# Minibinder mutations against a Natrialbaceae PD(D/E)XK endonuclease domain-containing protein

The target is a PD(D/E)XK endonuclease domain-containing protein from Natrialbaceae.

Target sequence: MSVADNADWGRTVETAACDRWPLEHVAGDDSPEWFDARTVAPIETPLASSPIAEEGTPVEVKACRRRYRGRYGRWWIRRENHERLLEAGGEYVLAVYDHAEGDVCRMALTSATTVDALVTSWWECGDGGRCADQYRQVPWTAAFDDLRGPGGR

Starting binder sequence: MERVFEPLSFKLVKKAFERAVRNGAKQIVVTQPLTREQAEELKEYYEARGFTVELAEKVDGIAVVVR

The predicted pose of the binder on its target:
Amino acid sequence: MSVADNADWGRTVETAACDRWPLEHVAGDDSPEWFDARTVAPIETPLASSPIAEEGTPVEVKACRRRYRGRYGRWWIRRENHERLLEAGGEYVLAVYDHAEGDVCRMALTSATTVDALVTSWWECGDGGRCADQYRQVPWTAAFDDLRGPGGR
Amino acid sequence: MERVFEPLSFKLVKKAFERAVRNGAKQIVVTQPLTREQAEELKEYYEARGFTVELAEKVDGIAVVVR
């Protein structure tokens, strides 16, 4: 399976998220680069200091493979985007897809403050150390249990 | 295979609570349904630390409010 065949999962997950929650996709060349959707109605969030995400709240959609080359897939979180989302009181959709089964197998909506608990440090890309170049990869097992059961096969 | 949606892991719930408390949150609400065992664990932990903890029965589990 080529990397190009995996490009459609971003759109698939965004579609699934907009089907599950009252979200609209933010499209266009002039759209903000730091989030993918916004709420079009208030949403009860599952874990927050504020249990309601108001209409118009920015939402970032993150998806990763359940497994890739024998390892758990990881969400790639850019520091600059995360900090903007956090400041805006935004939300994440965190999703895991199983490429072999052709399905989205885990999906949750949660606050950026919840995801912030998973990002305890930032890694650097290149030699700059600037916020725009910093990122963190987070394995999906940090936010979801692996449901393969005993043996983990 | 059917698509499976599931709540965030309880370990993340605990981490998020600890981060929010450390950051001075006035209230923390879990609207995600928890098992009674999970809810009682949070209650015991935070009452021991001086918070008021309320549990609310929901259709599919227990919601927790800490303040």

All structures and binding effects here are model predictions, and experiments might show something different.

1. With p.Arg19His in the binder's first helix, the modelled interaction gets stronger. Arg19 forms a salt bridge with target Asp116, hydrogen bonds to its backbone and rests against target Ala117. His19 hydrogen bonds to Asp116 and lies against both residues, so a compact polar ring may fit this patch better than a long charged chain. This variant becomes the template, the best design so far, on which further mutations are made and judged.

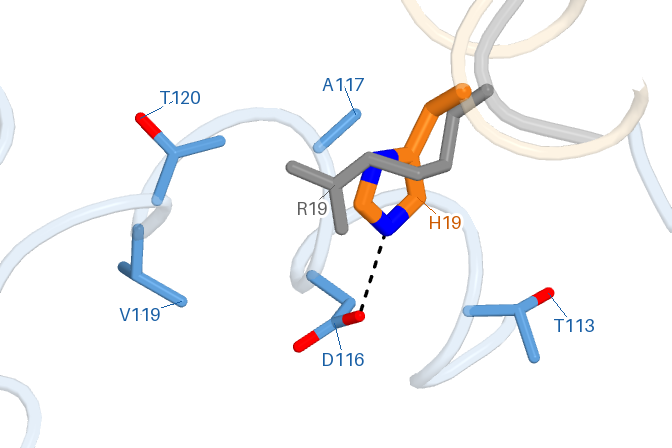
Binder p.Arg19His near target Asp116 and Ala117, with the old side chain gray, the new one orange and target residues blue. Throughout, dashed lines are the polar contacts of just the one model drawn; the text follows the consensus of the predictions, so the two can differ.

2. The mutation p.Asn23Arg, one turn along the same helix, is predicted to be harmless but brings no gain. Asn23 only grazes target Asp116, whereas Arg23 forms a salt bridge with it. The cost of taking water away from the two charges may offset their attraction. The template is unchanged.

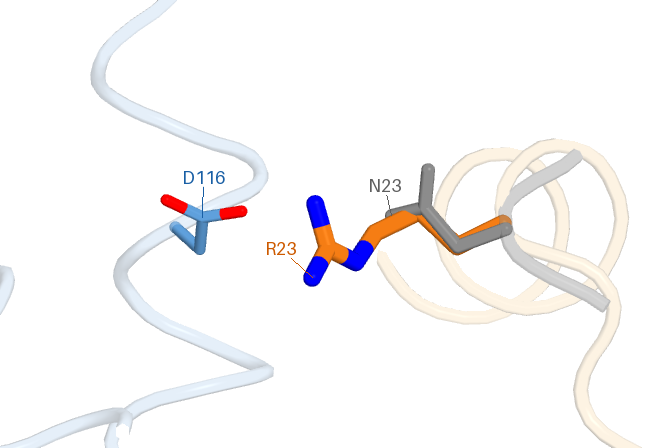
Binder p.Asn23Arg with target Asp116.

3. In the binder's first strand, p.Val30Ala is predicted to be helpful. Val30 sits against target Leu47, which the smaller Ala30 hardly reaches. Reduced contact does not itself explain the gain, though a small side chain might let the strand settle more comfortably beside this target loop. Ala30 is carried forward.

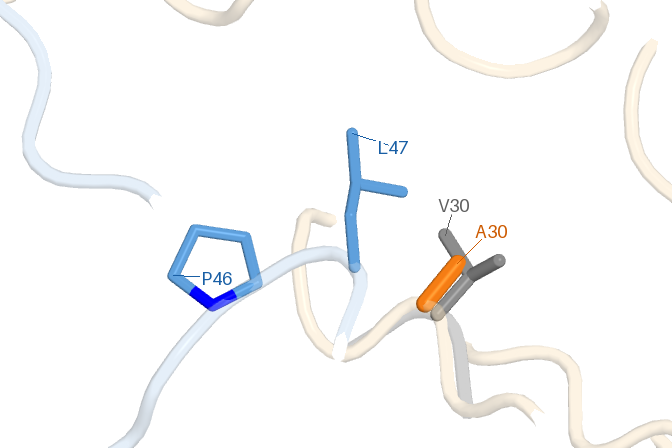
Binder p.Val30Ala beside target Pro46 and Leu47.

4. Introducing p.Lys15Leu in the first helix leaves the modelled interaction about the same. Lysine and leucine both make only glancing contact with target Ala117 and Leu118, so the more hydrophobic side chain apparently finds little to bury itself against. The template keeps Lys15.

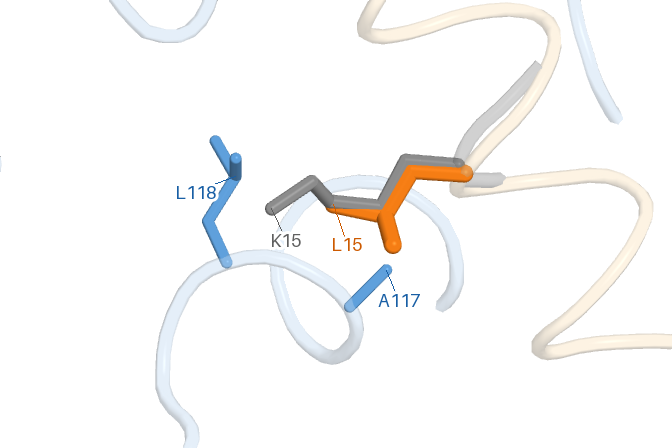
Binder p.Lys15Leu near target Ala117 and Leu118.

5. Combining p.Pro7Gly, p.Val13Ile, p.Asn23Arg and p.Phe51His strengthens the modelled interaction. In the binder's opening loop, Pro7 brushes target Phe144, and Gly7 brushes Ala143 as well. In the helix, Ile13 rests on target Leu47 as valine does, and Arg23 comes just within reach of target Asp116. Binder loop position 51 has no lasting target contact with either side chain, while binder Phe5 loses its packing against target Arg20 and Met107. These contacts offer no clear explanation, and no single mutation can take the credit. All four enter the template.

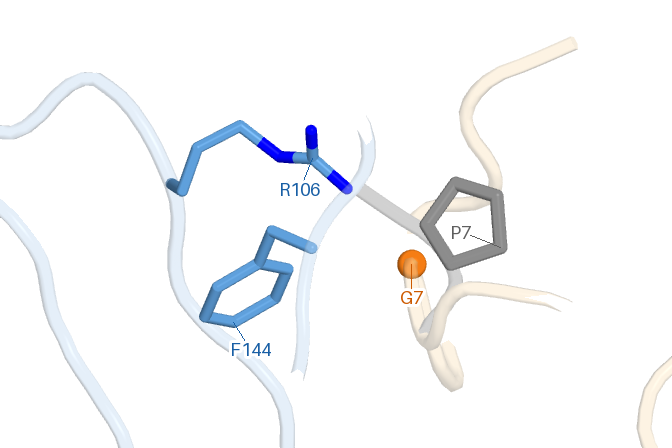
Binder p.Pro7Gly with target Arg106 and Phe144.

6. On the updated template, p.Lys15Leu makes no real difference to predicted binding. Here Lys15 lies against target Ala117, while Leu15 only skims Ala117 and Leu118. Elsewhere, binder Val4 picks up contact with target Val104, without a net benefit. The mutation is not kept.

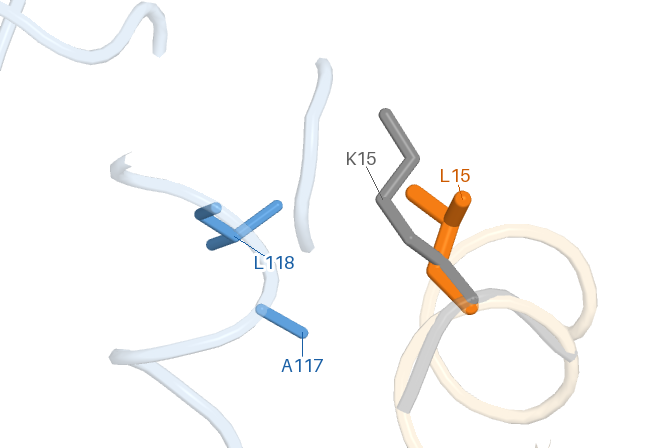
Binder p.Lys15Leu alongside target Ala117 and Leu118.

7. A variant carrying p.Lys15Leu, p.Ala63Ser and p.Val65Ile is predicted to be neutral. Leu15 again trades packing against target Ala117 for marginal contact, and positions 63 and 65, in the binder's third strand, have no consistent target contact before or after. Binder Val4 gains contact with target Val104, and binder Thr31 gains packing against target Pro46 and a hydrogen bond to its backbone. The extra contacts do not add up to an improvement, and the template stands.

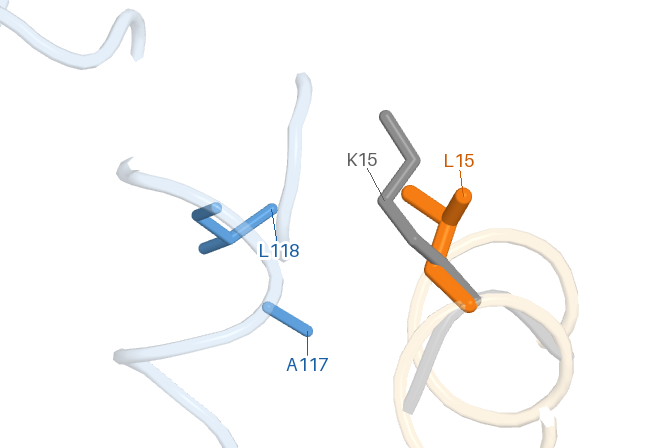
Binder p.Lys15Leu shown with target Ala117 and Leu118.

8. With p.Glu2Asp, p.Ile28Gln and p.Lys58Glu together, the modelled interaction gets stronger. In the first strand, Ile28 only brushes target Leu47, Ala48 and Ser49, whereas Gln28 rests on Ala48 and hydrogen bonds to the Ser49 backbone. Glu58, in the second strand, loses lysine's faint contact with target Glu44, and loop position 2 stays out of the interface. Binder Val4 and Leu8 gain contact with target Val104 and Pro46, respectively, while binder Lys15 and Ala16 lose packing against target Ala117 and Thr114. An amide that satisfies exposed loop backbone is a plausible contributor, but no variant isolates it. All three mutations are carried forward.

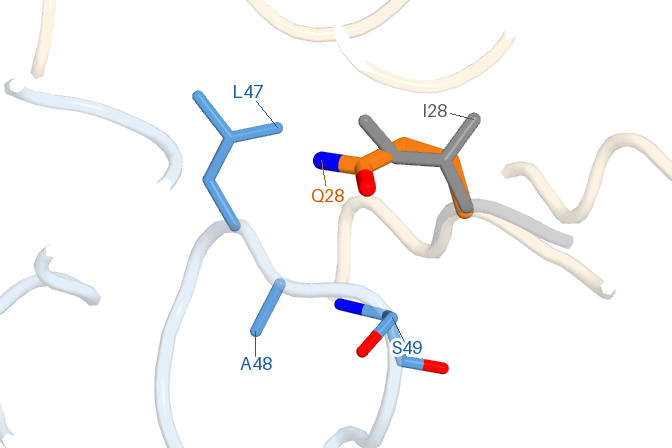
Binder p.Ile28Gln beside target Leu47, Ala48 and Ser49.

9. In the opening loop, p.Phe5Met is predicted to be very harmful. Met5 keeps the backbone hydrogen bonds to target Cys105 and Met107 and adds contact with Arg106. Further away, binder Leu8 exchanges target Pro46 for Phe144, and binder Ala16 exchanges target Leu47 for Thr114. The local contacts do not explain the loss; the rigid aromatic ring may help position the loop in a way that flexible methionine cannot. Phe5 stays.

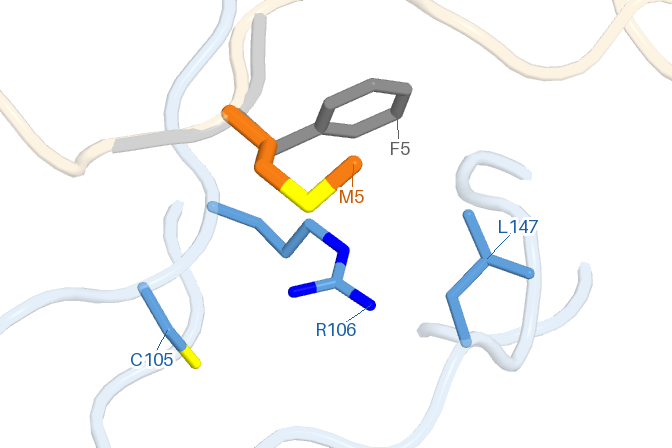
Binder p.Phe5Met with target Cys105, Arg106 and Leu147.

10. Shortening a helix side chain through p.Lys15Ala leaves predicted binding essentially level. Lys15 lightly touches target Ala117 and Leu118, and Ala15 retains only a slight contact with Ala117. Along with the leucine variants, this suggests that the side chain contributes little. The template is retained.

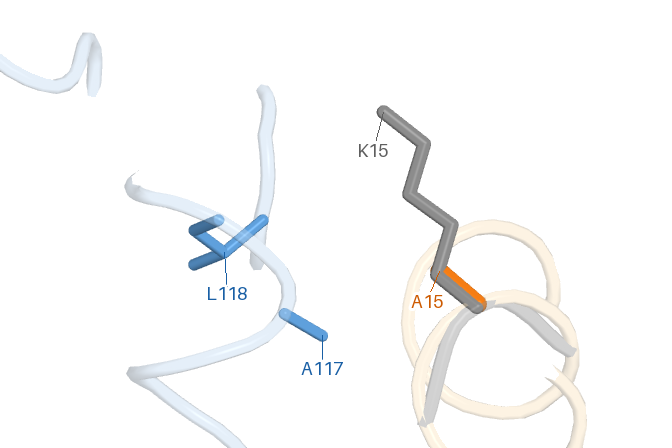
Binder p.Lys15Ala near target Ala117 and Leu118.

11. The set p.Phe5Leu, p.Ala16Val, p.Gln28Lys and p.Gln32Arg makes the modelled interaction much weaker. In the template, Phe5 bonds to the backbone of target Cys105 and Met107, Ala16 sits on target Leu47, and Gln28 and Gln32 bond to the target backbone at Ser49 and Pro46, respectively. The variant cannot be placed reliably on the target, so its contacts are unknown. Losing the Phe5 ring may contribute, as with methionine, but the four effects cannot be separated. None is kept.

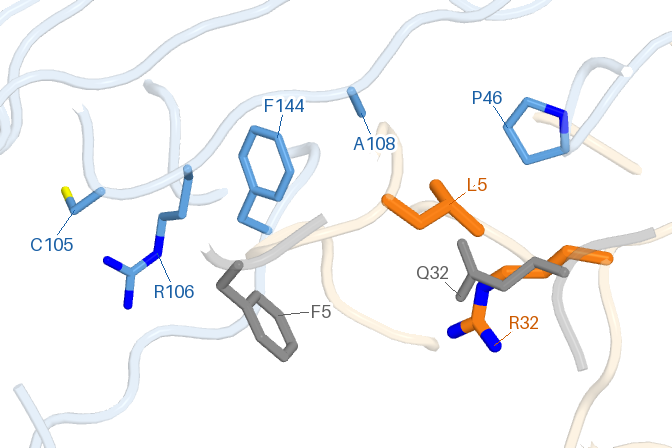
Binder p.Phe5Leu and p.Gln32Arg laid onto the template's pose, with target Pro46, Cys105, Arg106, Ala108 and Phe144.

12. Together, p.Ser9Asp, p.Val29Ile and p.Ala30Leu are predicted to be strongly harmful. Ser9, just before the first helix, shares a backbone hydrogen bond with target Ala143 and rests on Phe144. Asp9 loses both contacts and sits near target Asp146, where like charges probably repel. In the strand, Ile29 preserves valine's contacts with target Ala48 and Pro51, and Leu30 restores bulk against target Leu47, where trimming was favored earlier. Binder Gln32 also loses its backbone bond to target Pro46. Charge and crowding are both possible causes, and the template stays as it is.

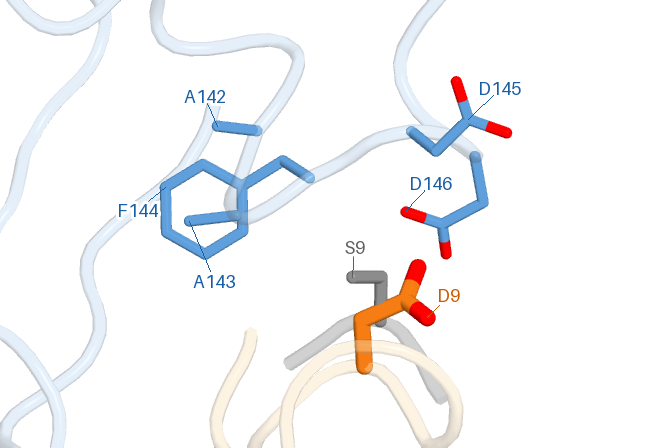
Binder p.Ser9Asp near target Ala143, Phe144 and Asp146.

13. With p.Ser9Arg alone, the modelled interaction gets far weaker. Arg9 keeps serine's contacts and adds a salt bridge to target Asp145, a hydrogen bond to the target Thr141 backbone and packing against Ala143. Binder Leu8 and Gln32, however, both lose their packing against target Pro46. A long side chain here may shift the binder enough to outweigh its local gains. Ser9 is retained.

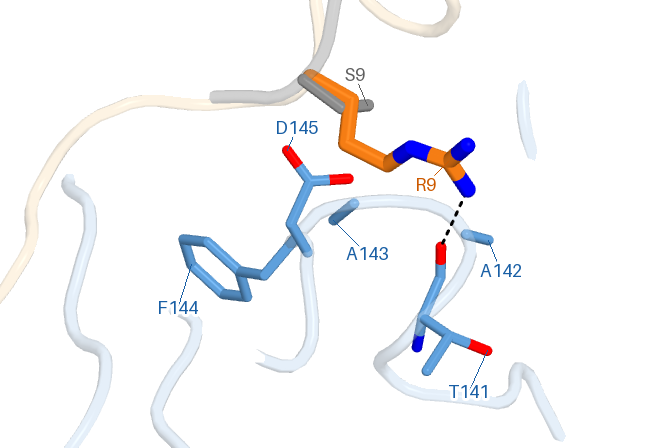
Binder p.Ser9Arg with target Thr141, Ala143, Phe144 and Asp145.

14. Early in the first helix, p.Lys11Tyr is predicted to be harmless, though no better than the template. Lys11 grazes target Thr141 and Ala142, while Tyr11 lies against Ala142, whose backbone also gains a hydrogen bond from binder Ser9. Meanwhile, binder Asp2 approaches the like-charged target Asp103, and binder Gln32 loses packing against target Pro46. These changes may cancel out, and the mutation is not adopted.

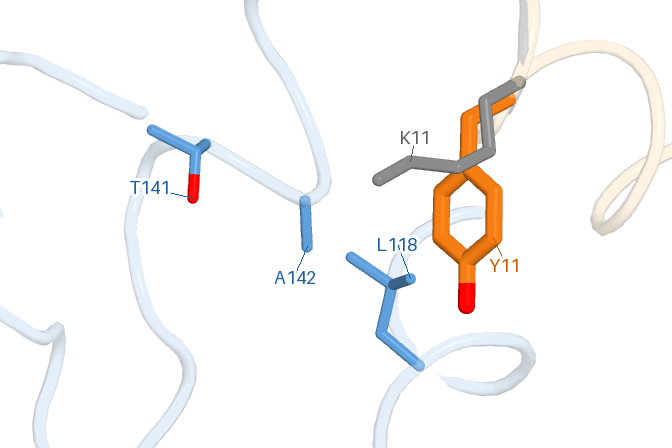
Binder p.Lys11Tyr near target Leu118, Thr141 and Ala142.

15. In the loop after the first strand, p.Thr31Trp weakens the modelled interaction. Thr31 rests on target Glu44 and hydrogen bonds to the backbone of Thr45 and Pro46. Trp31 keeps the Pro46 bond and lies against target Pro46 and Pro51, but loses the Thr45 bond, while binder Val29 loses its contact with Pro51. The added nonpolar surface apparently fails to make up for these losses. The template keeps Thr31.

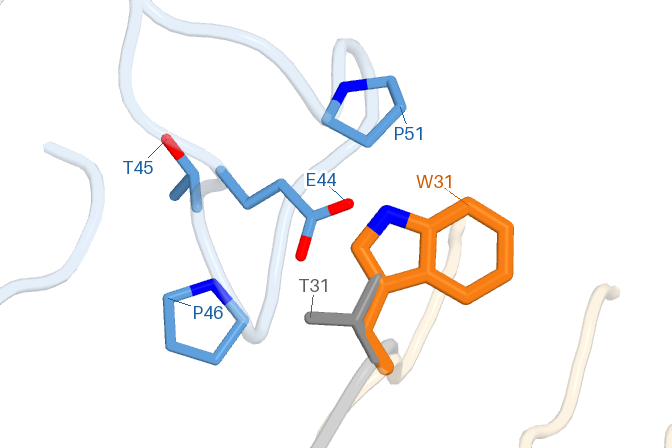
Binder p.Thr31Trp with target Glu44, Thr45, Pro46 and Pro51.

16. At the same position, p.Thr31Val is predicted to be harmful. Val31 contacts target Glu44 and Pro46 and retains the backbone bond to Pro46, but the bond to Thr45 disappears. As with tryptophan, binder Leu8 and Gln32 lose packing against target Pro46. Valine is close to threonine in size and shape, so the two variants point to the missing hydroxyl as the likely cause. Thr31 stays.

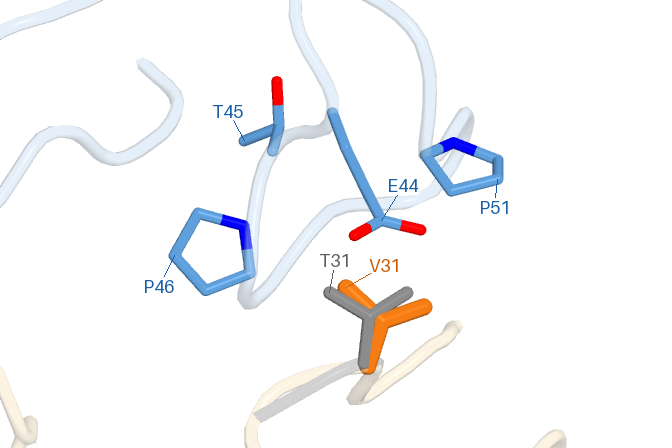
Binder p.Thr31Val with target Glu44, Thr45, Pro46 and Pro51.

The best design overall is variant 8, whose modelled interaction is much stronger than that of the starting binder and whose interface is predicted with confidence. It carries p.Glu2Asp, p.Pro7Gly, p.Val13Ile, p.Arg19His, p.Asn23Arg, p.Ile28Gln, p.Val30Ala, p.Phe51His and p.Lys58Glu.

Final binder sequence: MDRVFEGLSFKLIKKAFEHAVRRGAKQQVATQPLTREQAEELKEYYEARGHTVELAEEVDGIAVVVR

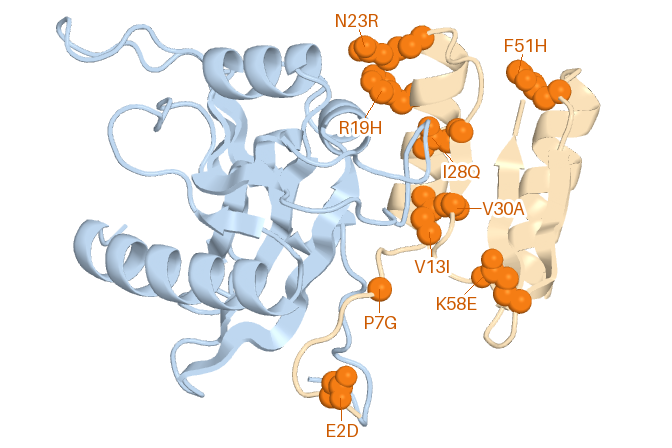
The final complex, with the target pale blue, the binder pale orange and side chains that differ from the start as orange spheres.

Against this target, the predictions favor a binder that combines backbone hydrogen bonds with a hydrophobic patch. Binder Phe5 pairs with the backbone of target Cys105 and Met107, Ser9 with target Ala143, Val29 with target Ala48, and Thr31 and Gln32 with target Pro46. The binder's nonpolar Leu8, Ile13, Ala16 and Phe17 gather around target Leu47, while binder Leu12 covers target Thr114, Leu118 and Ala143.

Among the binder side chains tried, the predictions prefer aromatic phenylalanine at 5, small uncharged serine at 9, histidine at 19 facing target Asp116, small alanine at 30 and hydroxyl-bearing threonine at 31. Glutamine at 28 appears to suit the target Ser49 backbone, although its support comes from a combined variant. Binder positions 11 and 15 tolerate the replacements tried without benefiting from them.

The predictions argue against removing the ring at 5, placing arginine at 9 or losing the hydroxyl at 31, and less certainly against an acid at 9 or bulk at 30. They also give no reason to add a salt bridge or extra packing for its own sake, especially when existing contacts with target Pro46 are lost in exchange.